# Fitting a helical minibinder to riboflavin synthase

A tyrosine sits on a strand of bacterial riboflavin synthase, close to several loops and a helix rich in hydrophobic side chains. This surface is the target site for a 69-residue minibinder made of two helices. Every verdict on binding here comes from computed interface scores rather than experiments, and the structures are computed too.

Target sequence: MFTGIVQTTAQVREIRDEGQLRRLTLQVPPTNLRALERGASIAINGVCLTATEFDSAAGWVSFDVIFETLDKTNLGKLTTGDKVNLERSLTFGSEIGGHIVSGHIQTTATLTKLVREQHNVSMALSLDKSWLPYILAKGYIGIEGCSLTVGEVTDSGFNLYLIPETLAITTLGDKREGDVLNIELDQQTLTIIKTVERVMAQRFAAVCADNNVVAN

Starting binder: NLEEEFEELKEEYEELQAKLKEKLAKFLKNLDDYEKNPKAYYEAMKELREILREIYEVREEIIEVIRKQ

The two are predicted to dock like this:
């Protein structure tokens, strides 16, 4: 189970690409790898990955990242030295299941405008308009593994308003205009709205068939 | 204690899930009316969106309780 609360930032130590697979190795504070087991789930920039190899004392962990994940997320754009957000899966409270944060990234968005005002930051993000029906003003959005509240929804994306704590403990404080950020949509919003859209589409198709008297 | 607080939050979450299912069932029951009454459709969608926002607020409370532990 993930909460959308980043525990630390980690640094990309090594990247090895082997066909459609990327082996990603991160340098992580050793305390964040304490009692890590092979096969544990870790969210990296909000992407749920499986730890394959690690050395807790030396402070590194490796993941095998498949092409679909590299293509759909910003993990394919990483280079050595880049910072990423890290959250270990919780063992306590696992009974809620995947209802809080799944670690499944639907798409990416581009940071198009960034405004700094004393202690706060506002961001405007743009993404494919097909995702906008699933983004609700004042609702949930997952950004780089951070659980955040959507500000305004615009014709091309949405706005975020970030407080100093979020900026200090995550990679969000280091973002610049043009950066590509991983987006997790609210799973319930996605499911409900897609269900409604499917039912309305089936209803419309049935009405069209009746009006045409073609289907019998 | 920590487990007791978590179980209370789990019950609240499950109640909201039941409310969401009820709202969706009501939406699906009224599909015939929406063809002739677009305002009723928009209001029904507004209700679904509102309960989704309420569920998000409760999830944030759950997360805050977990953080305090």

Each trial alters the best design so far and is compared with it. Changes always refer to the binder.

## The middle of the binder's second helix

What happens when p.Arg49Lys exchanges one positive side chain for another in the second helix? The variant scores far above the starting design and becomes the best design so far. The start has no reliable placement on the target, whereas the variant settles with Lys49 against the target's Leu136. Lysine's slimmer tip may fit beside this loop more easily than arginine's broad guanidinium group.

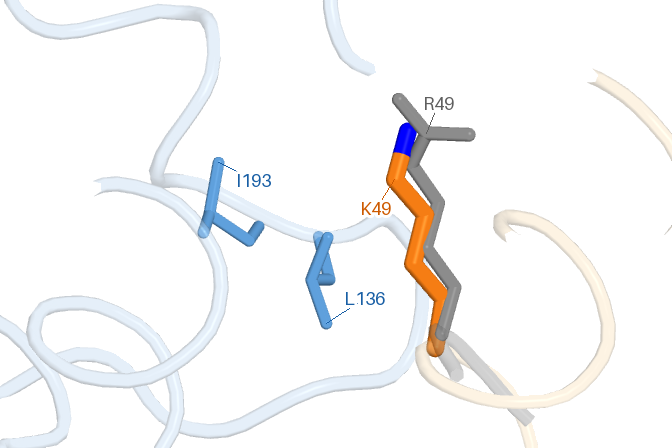
The p.Arg49Lys change, with the old side chain in gray, the new one in orange, and target residues Leu136 and Ile193 in blue. Only one of the repeated predictions is pictured each time, with dashes for its possible hydrogen bonds; the text follows the consensus of the predictions, so the two can differ.

## Along the target's hydrophobic helix

With Lys49 in place, how do p.Gln17Ile, p.Leu20Pro and p.Phe27Met fare in the first helix? Predicted binding is far weaker, and the changes are dropped. Beforehand, Gln17 hydrogen-bonds to target Gln188, Leu20 rests on target Ile192, and Phe27 covers target Val196 and Met200. Afterward, no dependable arrangement emerges. Isoleucine cannot make that hydrogen bond and proline tends to break helices, but the trial does not separate these effects.

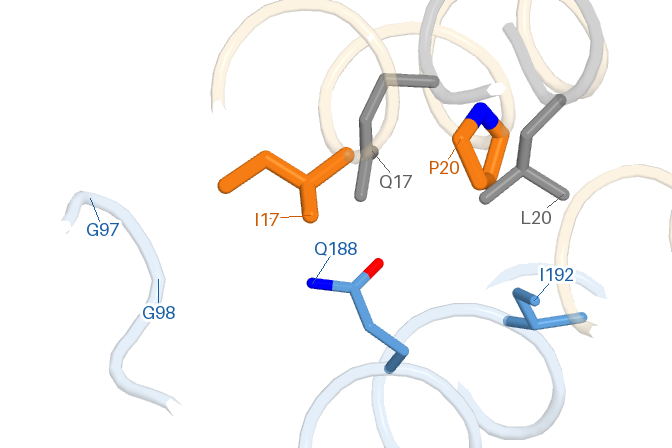
The p.Gln17Ile and p.Leu20Pro changes, with target Gly97, Gly98, Gln188 and Ile192.

What about p.Gln17His and p.Phe27Tyr, joined by p.Tyr41Met in the second helix? This set scores far below the best design so far. The original residues supply the hydrogen bond to target Gln188 and aromatic packing around target Val196 and Met200, while the variant cannot be placed with confidence. An added hydroxyl near a greasy patch, a lost ring or altered hydrogen-bond geometry could each contribute.

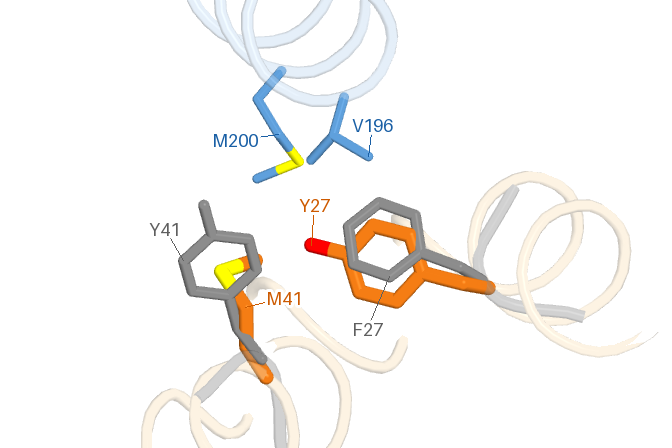
The p.Tyr41Met and p.Phe27Tyr changes, laid onto the earlier design's pose beside target Val196 and Met200.

How does the design respond to p.Leu31Phe in the first helix, with p.Leu48Tyr and p.Ile63Ala in the second? Its predicted binding becomes much weaker, and its position uncertain. Leu31 originally meets target Val199 and Arg203, Leu48 grazes target Ile192 and Val196, and Ile63 nestles among target Thr3, Ile5 and Ile100. Two larger rings may crowd the target helix, while alanine may leave a gap at the loops.

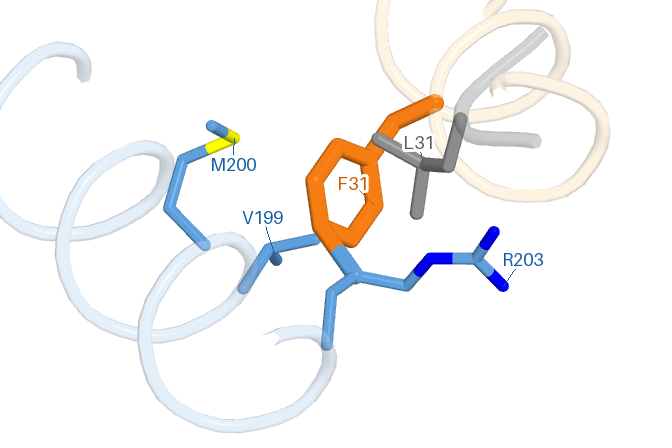
The p.Leu31Phe change beside target Val199, Met200 and Arg203.

What does p.Phe27Leu do on its own in the first helix? It scores about level with the best design so far, so Phe27 stays. Leucine keeps the contact with target Val196 but gives up Met200. Meanwhile, binder Leu31 picks up Met200 and binder Tyr41 picks up Val196, which suggests that neighbors can compensate for a smaller hydrophobic side chain here.

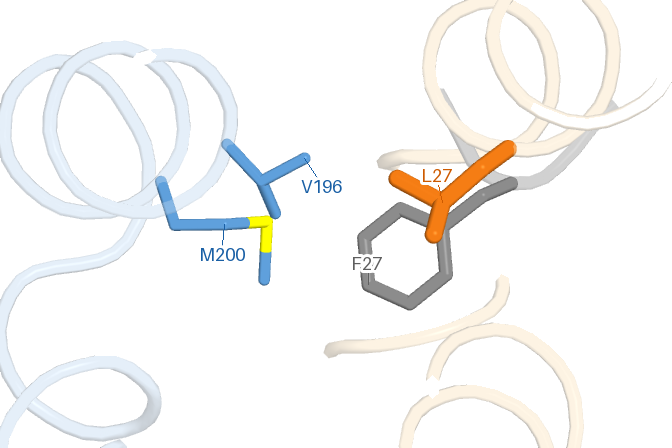
The p.Phe27Leu change with target Val196 and Met200.

Where does p.Tyr34Leu, near the end of the first helix, leave the design? Far below the best design so far. Tyr34 lies against target Met200, whereas leucine finds no lasting contact. Aromatic rings often pack well with methionine, and the shorter leucine probably cannot bridge the distance.

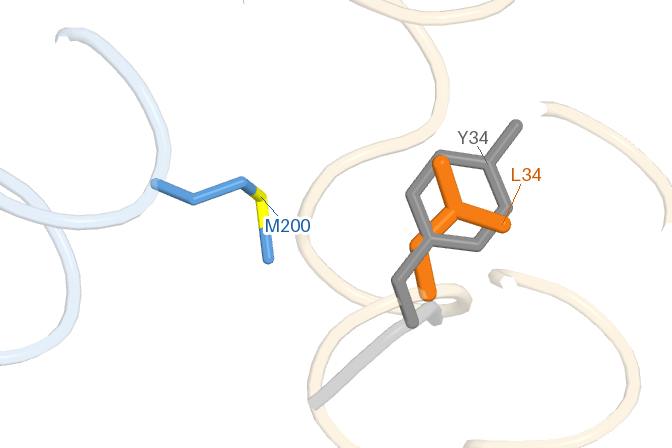
The p.Tyr34Leu change and target Met200.

What follows from p.Leu20Arg and p.Glu35Asp in the first helix, plus p.Ile62Glu in the second? Predicted binding is far weaker, so none is kept. The original side chains touch the target's Ile192, Phe204 and Ile96, respectively, and the variant has no convincing placement. Two of the changes put charges where hydrocarbon meets hydrocarbon, and the third shortens a side chain. Any of them could be costly.

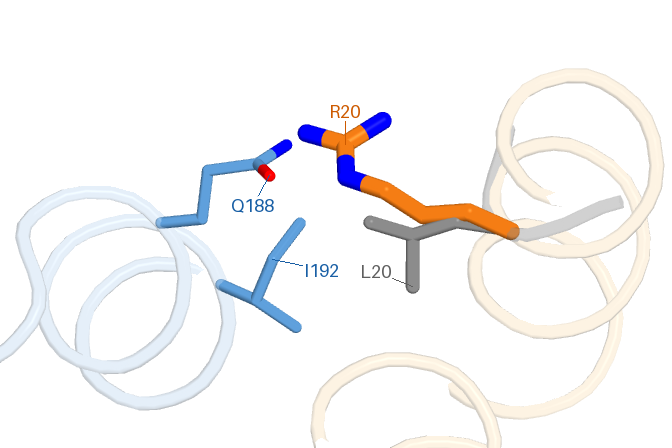
The p.Leu20Arg change, laid onto the earlier design's pose near target Gln188 and Ile192.

## Where a target loop enters a strand

How does p.Arg53Ser, midway along the second helix, affect the design? It scores far below the best design so far. Arg53 hydrogen-bonds to the backbone of target Ala137 and lies along target Lys138. With serine, the binder has no settled position, perhaps because so short a side chain cannot reach this part of the target.

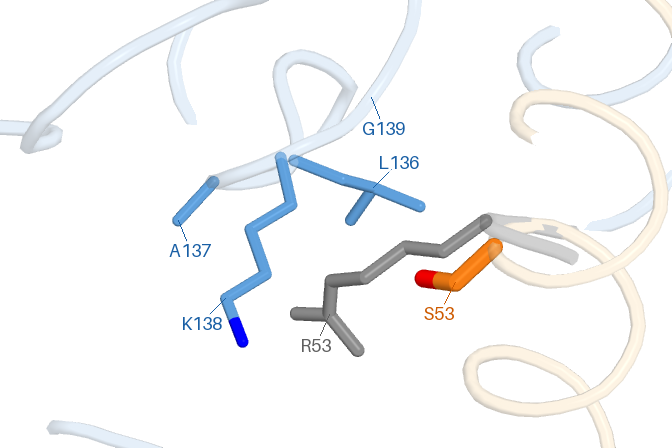
The p.Arg53Ser change with target Leu136, Ala137, Lys138 and Gly139.

What if p.Leu20Met in the first helix accompanies p.Arg53His and p.Arg67Ile in the second? Predicted binding is weaker, and the set is left behind. Met20 preserves the contact with target Ile192, as Ile67 does with target Ile5. His53 still touches target Lys138 but lacks the bond to Ala137. Nearby, binder Tyr56 loses its hydrogen bond to the backbone of target Leu148 and its packing against Thr149. These losses may explain the decline, though they cannot be assigned to one change.

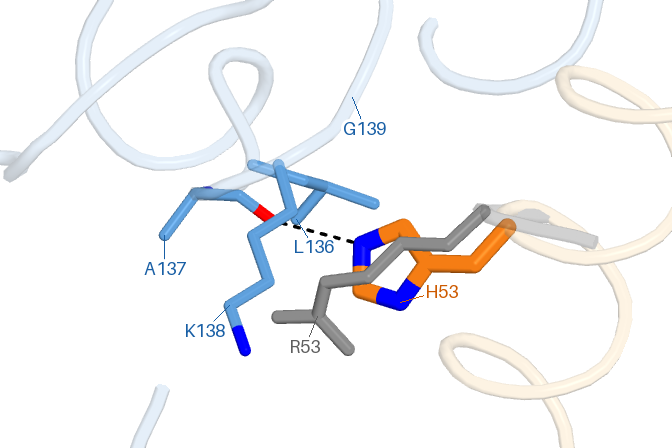
The p.Arg53His change beside the target stretch from Leu136 to Gly139.

What does an aromatic ring do at this position, in p.Arg53Phe? The variant scores far below the best design so far. Arginine's contacts with target Ala137 and Lys138 give way to an uncertain placement. Bulk alone seems insufficient, since phenylalanine is large but lacks arginine's flexibility and charged, hydrogen-bonding tip.

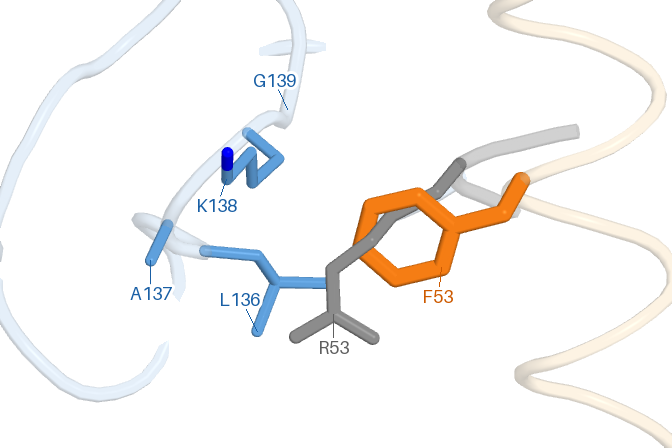
The p.Arg53Phe change near target Leu136, Ala137, Lys138 and Gly139.

And how does p.Arg53His fare by itself? Predicted binding is much weaker, so Arg53 remains. No reliable arrangement replaces the one in which arginine meets target Ala137 and Lys138. Histidine is polar, but it is shorter and usually uncharged, which may matter here. The milder decline when it comes with Met20 and Ile67 suggests that those binder residues partly offset it, although their contacts do not show how.

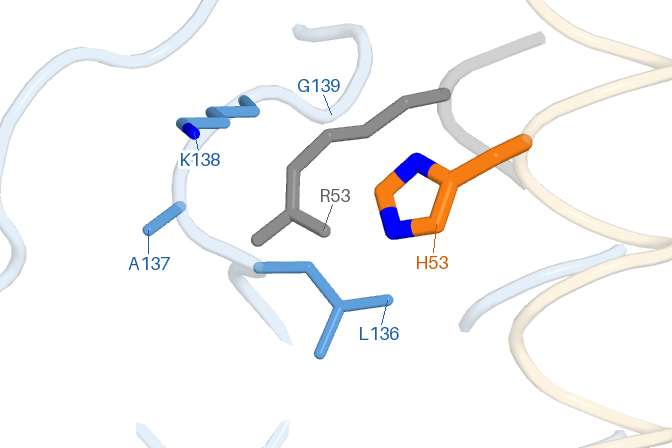
The lone p.Arg53His change with target Leu136 through Gly139.

## The binder's first helix and the interface edges

What comes of p.Tyr13Arg and p.Leu24Ser in the first helix, together with p.Ile66Leu in the second? They score far below the best design so far. Tyr13 only brushes target Gln188, Leu24 lightly touches target Ile192 and Val196, and Ile66 has no consistent partner, yet the variant loses its defined position. Such sparse contacts do not explain the result. One possibility is that the changes disturb the binder's own fold.

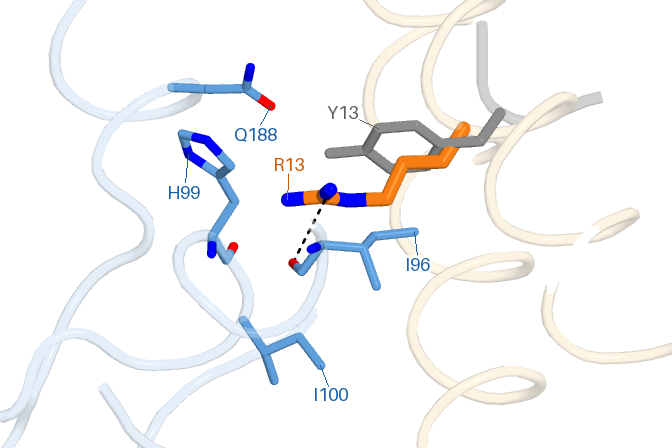
The p.Tyr13Arg change with target Ile96, His99, Ile100 and Gln188.

How does a long, charged side chain fare near the end of the first helix, in p.Tyr34Arg? Predicted binding is far weaker, and Tyr34 stays. The ring that rests on target Met200 is gone, and the binder no longer docks in a clear way. Since neither leucine nor arginine substitutes, this spot appears to favor a broad aromatic face over hydrophobicity or length alone.

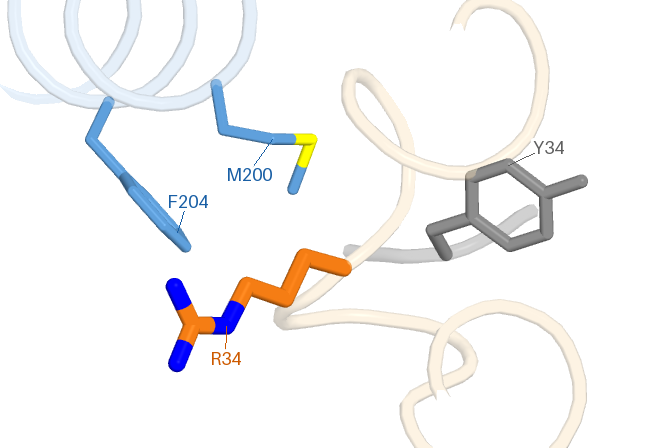
The p.Tyr34Arg change, laid onto the earlier design's pose by target Met200 and Phe204.

## The target's strands and their surroundings

What happens when p.Tyr56Gln replaces a ring with an amide in the second helix? The variant scores far above the best design so far and takes its place. Tyr56 lies against target Gly139, Tyr140 and Thr149, hydrogen-bonding to Thr149 and the Leu148 backbone. Gln56 instead bonds to the target's Tyr140 backbone and to Thr189, while resting against Asp186. An amide can both donate and accept hydrogen bonds, which may suit this polar spot between strand and helix.

Elsewhere, binder Leu20, Tyr42 and Leu52 gain contacts with target Gln188, Ala215 and Ile193, respectively. Binder Arg53 loses its bond to target Ala137, so that bond is evidently dispensable in this design.

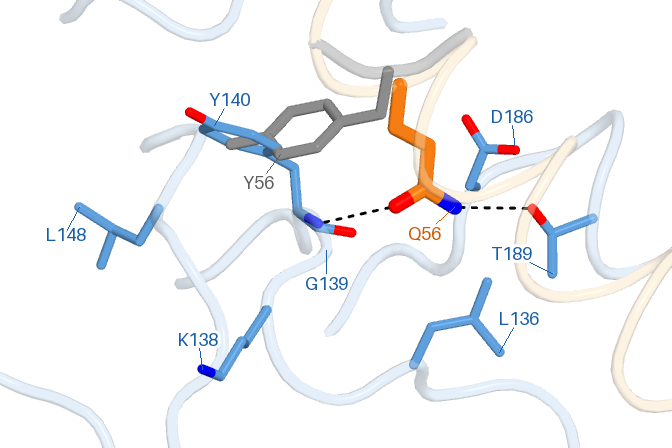
The p.Tyr56Gln change among target residues including Gly139, Tyr140, Leu148, Asp186 and Thr189.

With Lys49 and Gln56 carried forward, what does p.Arg67His do near the end of the second helix? Predicted binding is essentially unchanged, and Arg67 is retained. Either side chain lies against target Ile5, although the variant loses the contact between binder Tyr42 and target Ala215. The packing at Ile5 does not seem to require arginine.

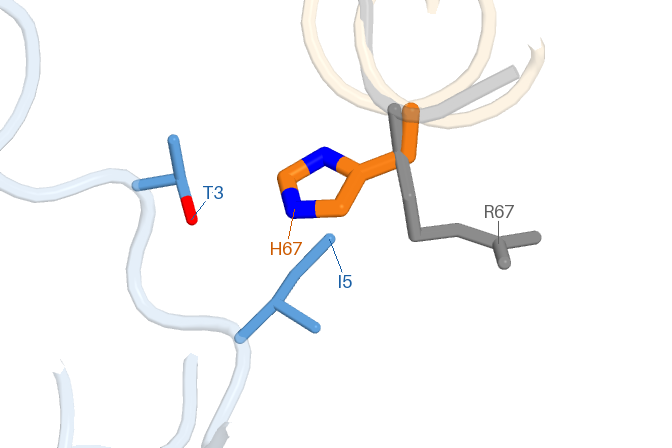
The p.Arg67His change beside target Thr3 and Ile5.

How does p.Gln56Glu, which keeps nearly the same shape, compare? It scores far below the best design so far and is discarded. Gln56 bonds to the target's Tyr140 backbone and Thr189, whereas the glutamate variant has no trustworthy placement. A charged carboxylate cannot donate hydrogen bonds, and it would probably be repelled by the neighboring target Asp186.

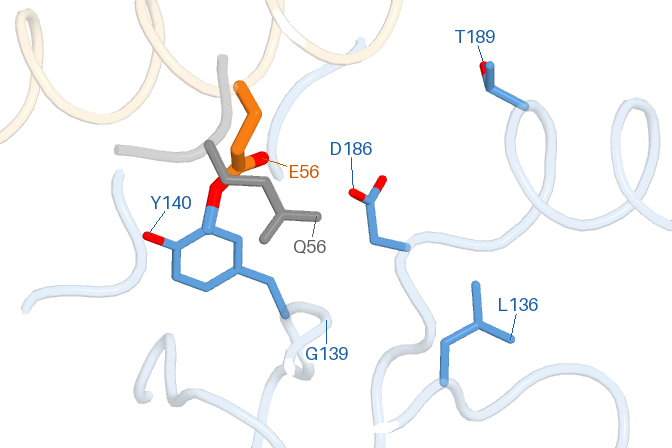
The p.Gln56Glu change with target Leu136, Gly139, Tyr140, Asp186 and Thr189.

What results from p.Leu31Val in the first helix, with p.Glu60Met and p.Ile63Val in the second? Predicted binding is stronger, and all three are kept. Val31 retains target Val199 and Arg203 and adds Met200. Met60 gives up glutamate's hydrogen bond to target Ser147 but lies against both Ser147 and Tyr140. Val63 keeps target Thr3 and Ile100 and adds Ile5. Binder Arg59 also gains a hydrogen bond to target Gln188, while binder Tyr42 leaves target Ala215. Better-fitting nonpolar surfaces may account for the gain, but no single change can be credited.

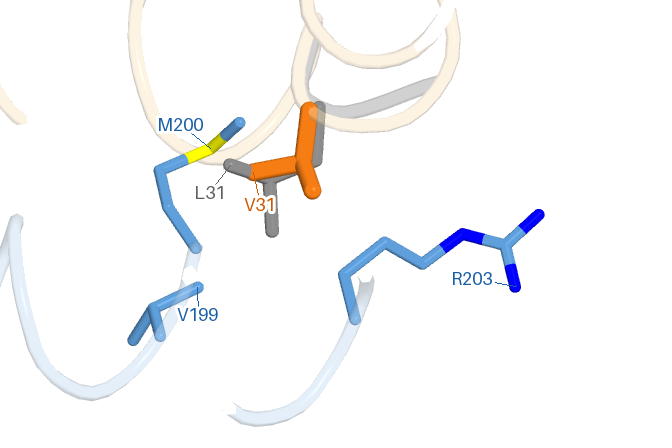
The p.Leu31Val change with target Val199, Met200 and Arg203.

## The whole interface

The best design overall carries p.Leu31Val, p.Arg49Lys, p.Tyr56Gln, p.Glu60Met and p.Ile63Val. It scores far above the start, and its interface is predicted with confidence.

Final binder: NLEEEFEELKEEYEELQAKLKEKLAKFLKNVDDYEKNPKAYYEAMKELKEILREIQEVRMEIVEVIRKQ

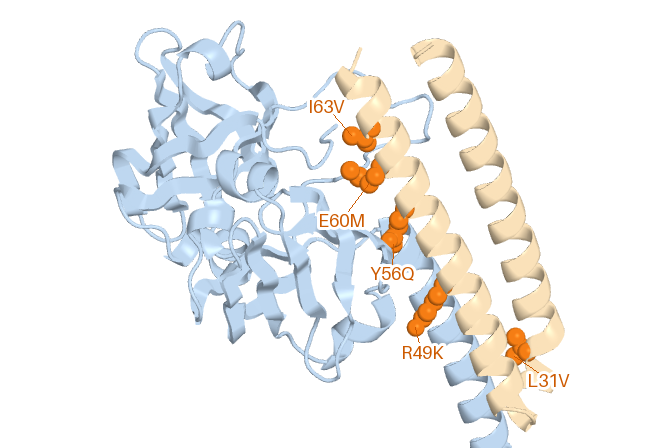
The final complex, with the target in pale blue, the binder in pale orange, and side chains that differ from the start as orange spheres.

Along the target's helix, the predictions favor a hydrophobic face. Binder Leu24, Phe27, Leu28, Val31, Tyr34, Tyr41, Met45 and Leu52 together cover target Ile192, Ile193, Val196, Val199 and Met200, with a salt bridge from binder Asp32 to target Arg203 at the edge. Position 27 accepts phenylalanine or leucine, whereas position 34 strongly prefers tyrosine to leucine or arginine.

Near the strands, they favor particular polar side chains. The clearest gains come from lysine at 49, which in the final design meets target Leu136, Ile193 and the Pro133 backbone, and from neutral glutamine at 56, which links the target's Tyr140 backbone to Thr189. Arginine at 53, beside target Lys138, scores above every replacement tried. Binder Arg59 forms a salt bridge with target Asp186, though no trial tests it.

Nonpolar contacts complete the modelled interface, with binder Met60 on target Tyr140 and binder Ile62, Val63 and Ile66 against the target's loops. Position 67 takes arginine or histidine.

The predictions argue against a negative charge at 56 and against serine, histidine or phenylalanine at 53. More tentatively, because the evidence comes from combined changes, they also disfavor proline within the first helix, charges at the hydrophobic positions 20 and 62, and larger rings at 31 and 48.